Swapping side chains on a minibinder for a bacterial tetratricopeptide repeat protein

The target is a bacterial tetratricopeptide repeat protein, a member of a family built from stacked pairs of helices. The site is a largely helical surface with a hydrophobic center and charged edges, and the binder is a minibinder of 63 residues.

Target sequence: MRSSIGSLLLTGLLLTSLASVWAKEVNFDEVLKNGNYMLQIGESEKAAAFFAAKVKKYPSSGACHTALGRALKRLGKLDQAKEEFKQATEVEPTFPDGFYEYGVLSESDKQWTQAAQAFEKYLELKPENAQRRTIEDRIQYCKGQ

Starting binder: QLEQTEQYTLNVLQRVQEHRDAGYDPDFVENSLEFARMMLEYILEERAATGDDSPSPVAAALQ

Predicted starting complex, target first:
């Protein structure tokens, strides 16, 4: 009887988490294209504001977090960019680009273990990447530090 | 570049109209209108900087 009450609480927390994930099945292609157009024309501040609104609406989207992080990086806000890339890897562990971007900024900060792990996850998610050999060399460099 | 940005924004707004006519995705419509309002701000700034006082077709389309 006592273990059944504990199991119901854990099940309730798990179901709440799964319910929040289902909003991620929305197709973001057009939204991200439009924000990326703002970046293309040099309107990086407008792009960051646009993507920040999307992160607020879709907080579990790795794509939205990554897009905001890239816009923040264009503005030179590297600490904020790195936090958004980290969020992308946590909210959507199957989204590859968040790991790549987090790896790059972790490497720049000389967080060698974090960078290597992020790049390894990226290659796991994208095994036929045109930059695979270059990223493998970066992983080995990070591991030797 | 401004002329291309106006045309790109008009194309986004045309797709909003097509969505409304065909049974629409409200997230697509909301996000497209949000983009177009931000682009109108940019367009009006660029027109002011070059002394262009002609009406913006993006402004008309958002009315």

At the center of the site, target Tyr37, Met38, Ile41 and Phe50 meet Phe35, Met38, Met39 and Tyr42 of the binder's second helix. Acidic residues along that helix pair with target Lys46, Lys54 and Lys57, while the binder's first helix reaches target Glu30, Asn34 and Tyr37.

Every structure here is a prediction, and every binding outcome is computed from those structures, not measured. Each candidate makes one or more swaps in the current lead, the best binder so far, and is compared with it.

Candidate 1. Val12Ala, Phe35Leu and Glu41Arg together are predicted to bind far more weakly, and no reliable pose emerges. In the lead, binder Phe35 rests against target Asn34, Tyr37, Met38 and Phe50, and binder Glu41 forms a salt bridge with target Lys46. Leucine may underfill the ring's space and arginine may repel the lysine, but neither effect is separated from the trimming of binder Val12.

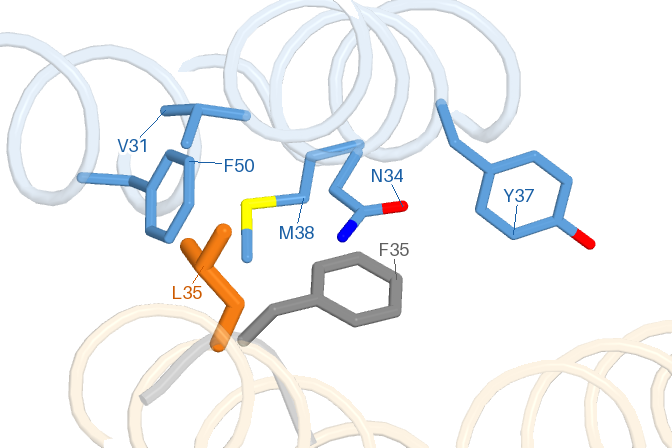
Phe35Leu laid onto the lead's pose, with the old side chain gray, the new one orange, and target Val31, Asn34, Tyr37, Met38 and Phe50 blue. In every panel, a dashed line is a polar contact in that particular model; the description keeps to bonds found in a majority of the models.

Candidate 2. With Tyr8Met and Met38Tyr, the design ranks far lower and cannot be placed with confidence. Methionine cannot reproduce the hydrogen bond from binder Tyr8 to target Asn34. A rigid tyrosine may also fit poorly where the binder's flexible Met38 lies among target Met38, Lys46 and Phe50. Either swap could be responsible.

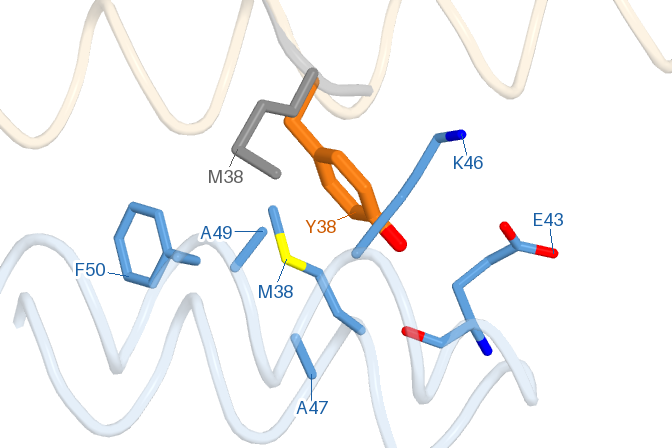
Met38Tyr laid onto the lead's pose, near target Met38, Lys46, Ala49 and Phe50.

Candidate 3. The predicted effect of Tyr24Glu and Glu45Arg is positive. Binder position 45 trades a salt bridge with target Lys46 for one with target Glu43, although the arginine stays near the like-charged lysine. Binder position 24, in a loop, makes no lasting contact before or after, while binder Asn31 gains a hydrogen bond to target Tyr58. The credit cannot be divided, and both swaps enter the lead.

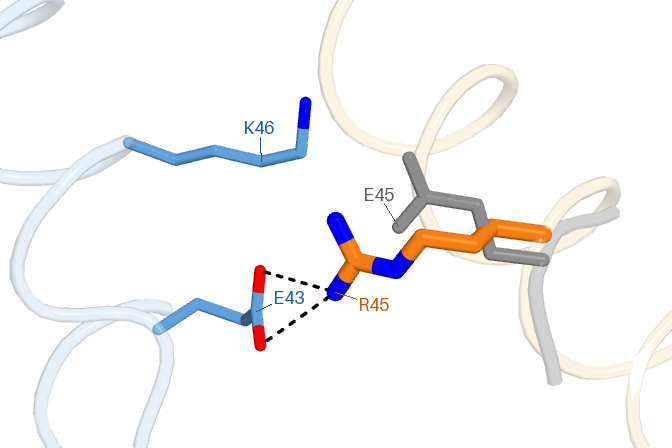
Glu45Arg beside target Glu43 and Lys46.

Candidate 4. Tyr8Phe with Phe28Tyr is computed to be strongly unfavorable, leaving no dependable pose. The first swap removes a hydroxyl from a residue that hydrogen-bonds to target Asn34, and the second adds one to a ring that only grazes target Glu30. This pair alone cannot show which change matters.

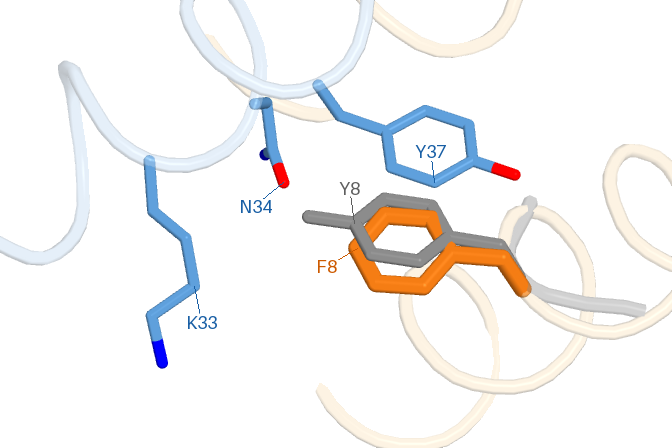
Tyr8Phe laid onto the lead's pose, with target Lys33, Asn34 and Tyr37.

Candidate 5. Thr5Pro is predicted to bind much more tightly. The threonine, at the start of the binder's first helix, hydrogen-bonds to and lies against target Tyr37, whereas proline only brushes target Tyr37 and Ile41. However, binder Leu2 now settles onto target Tyr37, Gln40 and Ile41. Proline restricts the backbone and often suits a helix's first turn, so it may steer the binder's N-terminus toward the target. The swap is carried forward.

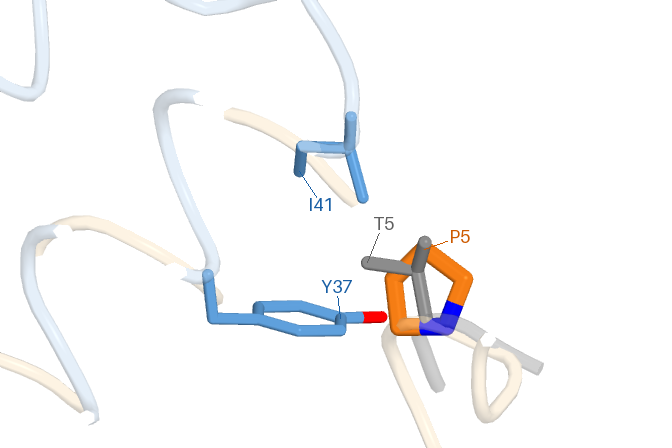
Thr5Pro with target Tyr37 and Ile41.

Candidate 6. After Gln4Glu and Asn31Asp, the modelled interface deteriorates sharply. Binder Asp31 forms salt bridges with target Lys54 and Lys57, but lacks the asparagine's packing against target Val31 and hydrogen bond to target Tyr58. Binder Glu30 and Glu34 lose their own bridges to those lysines, so the new charge may merely displace existing partners. Binder position 4 skims target Tyr37 either way, though its swap may still contribute.

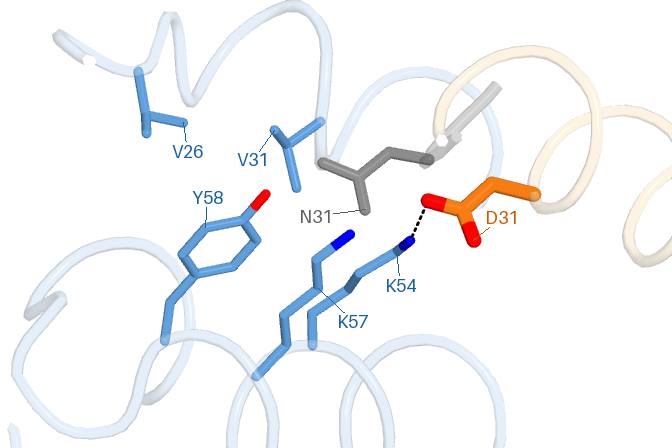
Asn31Asp among target Val26, Val31, Lys54, Lys57 and Tyr58.

Candidate 7. Ser32Asn plus Ser54Thr ranks far lower. Binder Asn32 gains a hydrogen bond to target Asn34, while binder position 54 stays off the interface. Elsewhere, packing against target Glu30 and Val31 and a salt bridge to target Lys57 disappear. The larger asparagine may nudge the second helix out of place, at a cost that its new bond does not repay.

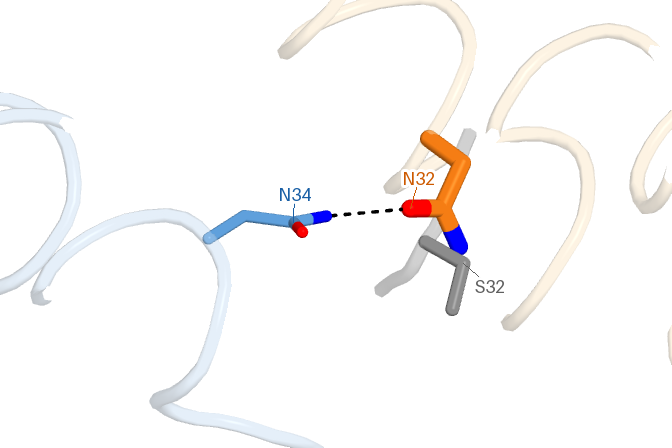
Ser32Asn next to target Asn34.

Candidate 8. Val12Tyr and Glu30Arg have a strongly negative predicted effect. The binder adopts a different pose, with its Tyr12 against target Thr134 and Asp137 and its Arg30 near target Lys73. Reversing the charge that paired with target Lys57 plausibly disfavors the original site, as might a bulky ring where valine only just reached target Asn34.

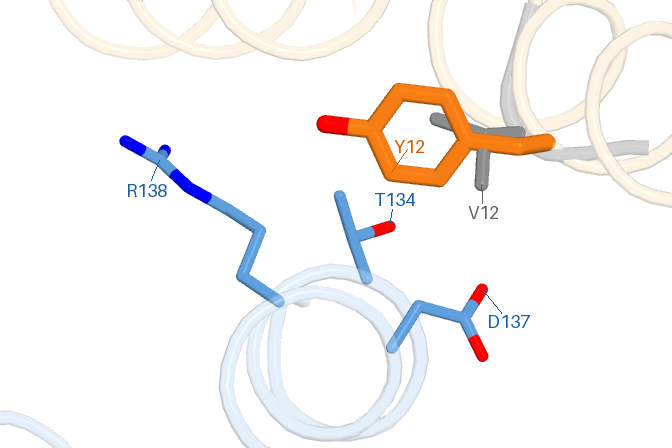
Val12Tyr with target Thr134, Asp137 and Arg138, the lead laid onto the candidate's pose.

Candidate 9. With Val16Ala, Phe28Glu and Asn31Asp, the modelled interface improves. This time binder Asp31 bridges target Lys54 and Lys57 while keeping the contact with target Val31 and the hydrogen bond to target Tyr58. Binder Asp25 and Asp27 gain bridges to target Lys24 and Lys57, respectively, and binder Tyr8 bonds to the backbone of target Lys33, although binder Glu34 loses a bridge to target Lys57. Local contacts do not explain the companion swaps, since binder Ala16 has no steady partner and binder Glu28 sits near the like-charged target Glu30. Set beside candidate 6, this suggests that the aspartate's value depends on its surroundings. All three swaps join the lead.

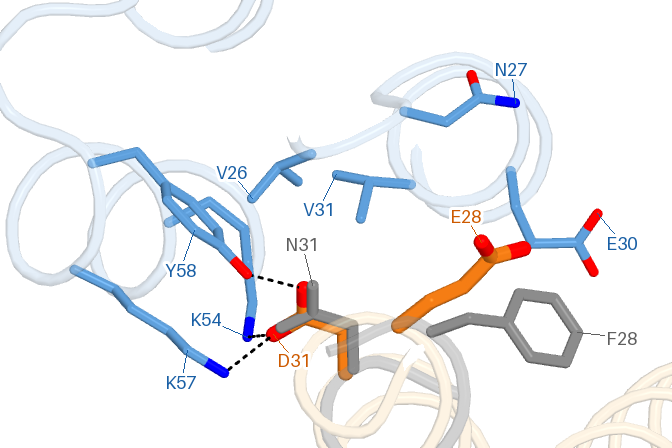
Asn31Asp and Phe28Glu near target Glu30, Val31, Lys54, Lys57 and Tyr58.

Candidate 10. Met39Pro is predicted to bind far more weakly, with no trustworthy pose. It removes a side chain nestled against target Tyr37, Met38 and Ile41. Unlike binder position 5, this one lies well inside a helix, where proline cannot donate the usual backbone hydrogen bond and probably distorts the fold.

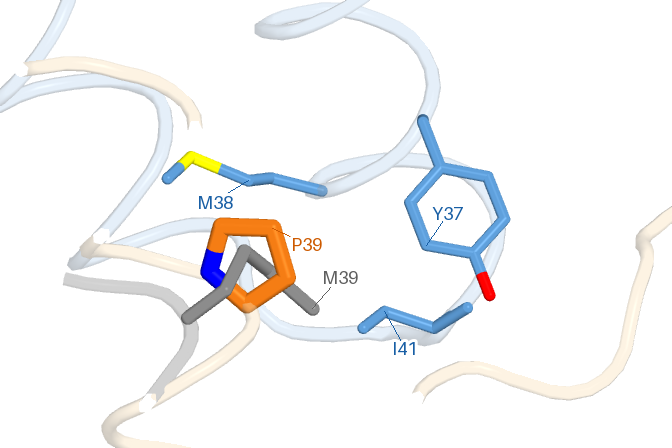
Met39Pro laid onto the lead's pose, with target Tyr37, Met38 and Ile41.

Candidate 11. Tyr42Phe ranks about level with the current lead and is not kept. The ring still lies against target Ile41 and Glu43 but no longer against target Lys46, and binder Asp27 gains a backbone hydrogen bond to target Lys57. The hydroxyl appears dispensable.

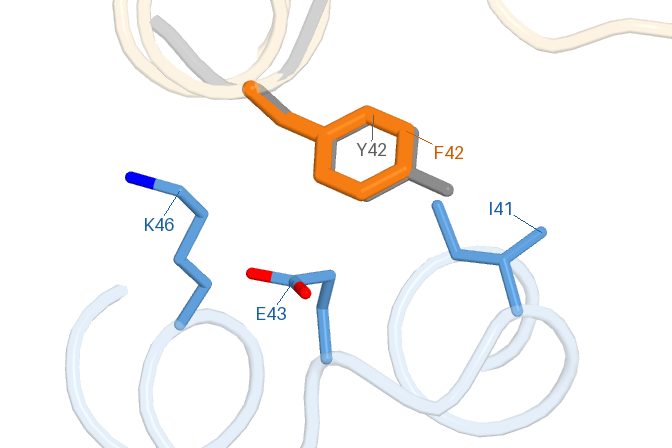
Tyr42Phe beside target Ile41, Glu43 and Lys46.

Candidate 12. Asp31Tyr is computed to be unfavorable. The tyrosine leans on target Lys57 alone, giving up the aspartate's salt bridges and its hydrogen bond to target Tyr58. Binder Arg15 also loses its bridge to target Glu30. A small polar or acidic side chain seems to suit this lysine-lined spot better than a large ring.

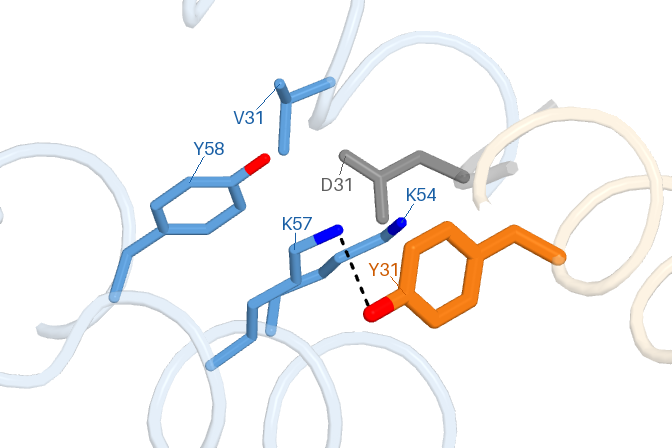
Asp31Tyr among target Val31, Lys54, Lys57 and Tyr58.

Candidate 13. Tyr8Phe on its own leaves predicted binding essentially unchanged, and the lead stands. Hydrogen bonds to target Lys33 and Asn34 vanish, but the ring covers both residues and target Tyr37, so packing seems to be its main job. This points toward Phe28Tyr as the trouble in candidate 4, although the lead has changed since then.

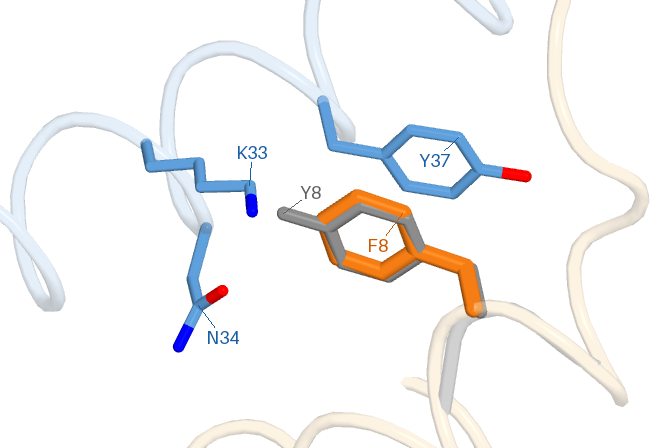
Tyr8Phe with target Lys33, Asn34 and Tyr37.

Candidate 14. Gln4Glu with Glu28Phe ranks lower. Restoring phenylalanine removes a like-charge pairing with target Glu30, yet the ring finds no steady partner, and contacts with target Val31, Lys33 and Lys57 are lost elsewhere. Binder position 4 still only skims target Tyr37. Candidate 6 also combined binder Glu4, Phe28 and Asp31, so Glu4 may be harmful, or Phe28 may sit badly with Asp31.

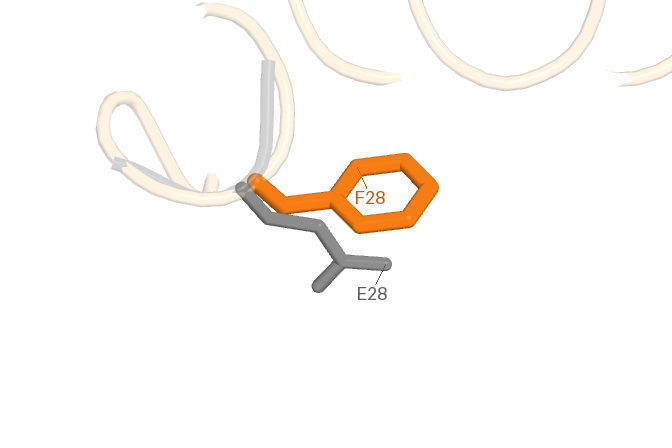
Glu28Phe with the lead laid onto the candidate's pose and no target residue near enough to draw.

Candidate 15. For Asp25Thr, the predicted effect is negative. This binder loop residue goes from a salt bridge with target Lys24 to a glancing touch, and links to target Lys33 and Lys57 drop away too. The charge pair may help hold this edge of the interface in position.

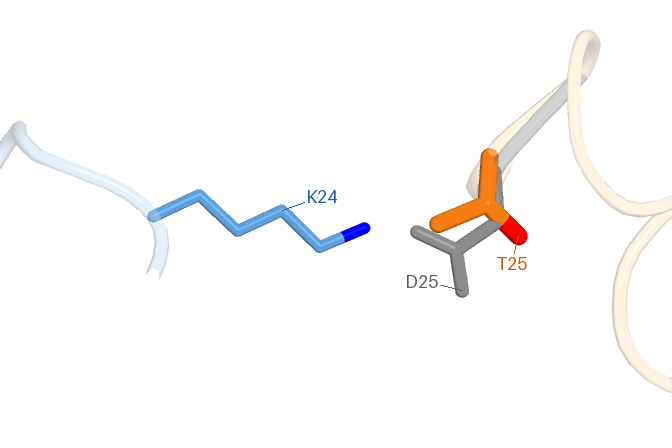
Asp25Thr near target Lys24, the lead laid onto the candidate's pose.

Candidate 16. Gln4Arg and Arg45Glu are computed to be roughly neutral, and neither is adopted. Binder position 4 stays at the fringe of target Tyr37, while binder position 45 loses its bridge to target Glu43 without regaining one to target Lys46. Unless the swaps offset each other, the arginine from candidate 3 contributes little to the current lead.

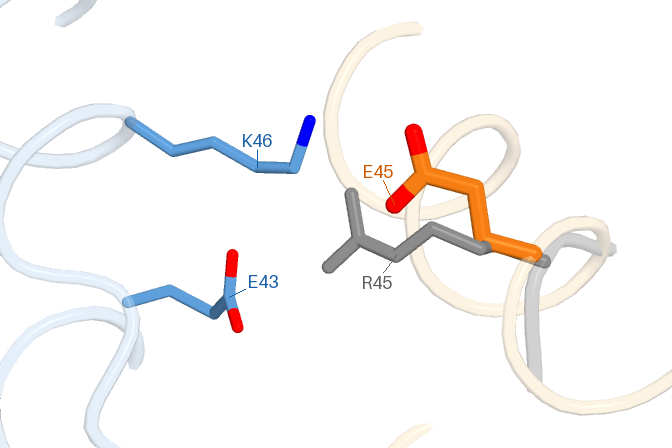
Arg45Glu with target Glu43 and Lys46.

Candidate 17. Arg15Glu is predicted to bind more weakly. The arginine, on the binder's first helix, bridges target Glu30 despite lying near target Lys33, whereas glutamate holds on to neither. Bridges from binder Asp25 and Asp27 to target Lys24 and Lys57 also go. Although the site is rich in lysine, this position apparently favors a positive charge.

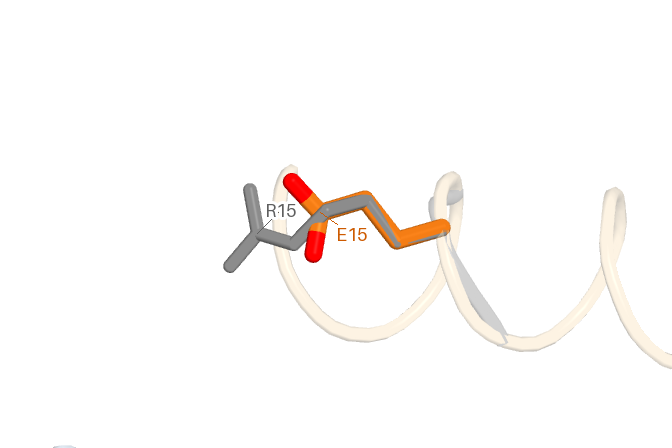
Arg15Glu with the lead laid onto the candidate's pose and no target residue within drawing range.

Candidate 18. Under Gln4Ile, Glu28Met and Met38Ile, the modelled interface deteriorates greatly. Binder Met38 reaches target Met38, Lys46, Ala49 and Phe50, but the shorter, branched isoleucine retains only the lysine. Binder positions 4 and 28 gain no contacts, and bridges to target Lys24 and Lys57 are lost elsewhere. Poorer central packing is a likely cause, though no swap is isolated.

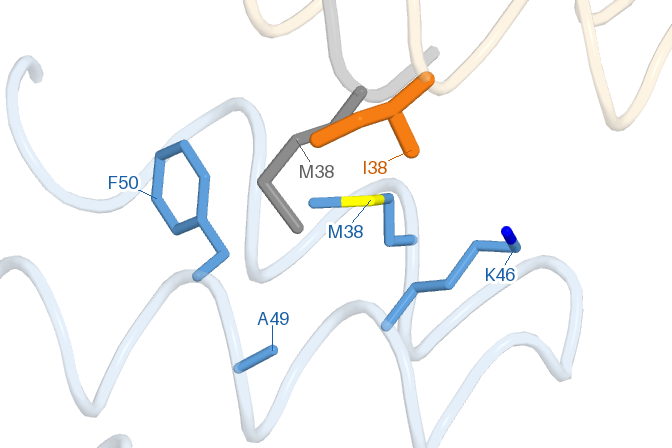
Met38Ile among target Met38, Lys46, Ala49 and Phe50.

The best design overall is candidate 9, which carries Thr5Pro, Val16Ala, Tyr24Glu, Phe28Glu, Asn31Asp and Glu45Arg. It ranks far higher than the starting binder, and its interface is predicted with confidence.

Final binder: QLEQPEQYTLNVLQRAQEHRDAGEDPDEVEDSLEFARMMLEYILRERAATGDDSPSPVAAALQ

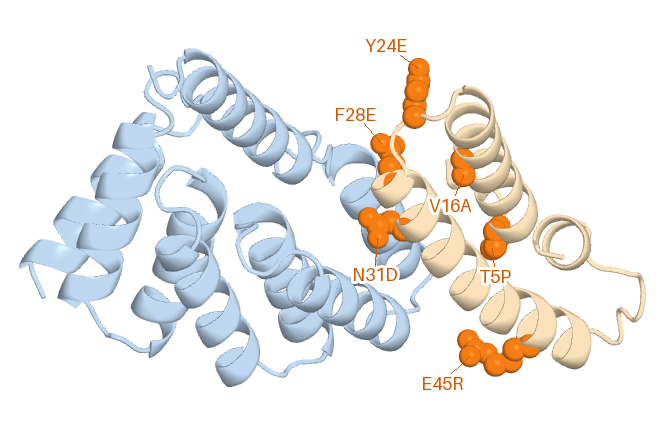
The final complex, with the target pale blue, the binder pale orange and side chains that differ from the start as orange spheres.

The predictions favor a binder whose second helix lays large hydrophobic side chains, Phe35, Met38 and Met39, across target Tyr37, Met38, Ile41 and Phe50. Every candidate that alters this trio ranks far lower, though only position 39 is changed alone. Aromatic rings at binder positions 8 and 42 flank this core, and either tyrosine or phenylalanine serves. Proline at binder position 5 gives the clearest predicted gain from a single swap.

Around the core, the models favor charges matched to their local partners: binder Asp25 for target Lys24, binder Arg15 for target Glu30, and acids at binder positions 27, 30, 31 and 34 for target Lys54 and Lys57. Binder Asp31 is favored in the company of Ala16 and Glu28, while the charge at binder position 45 seems less important. The predictions argue against proline inside the second helix, shorter or bulkier replacements in the core, a large ring at binder position 31, and new polar contacts that come at the expense of the surrounding network.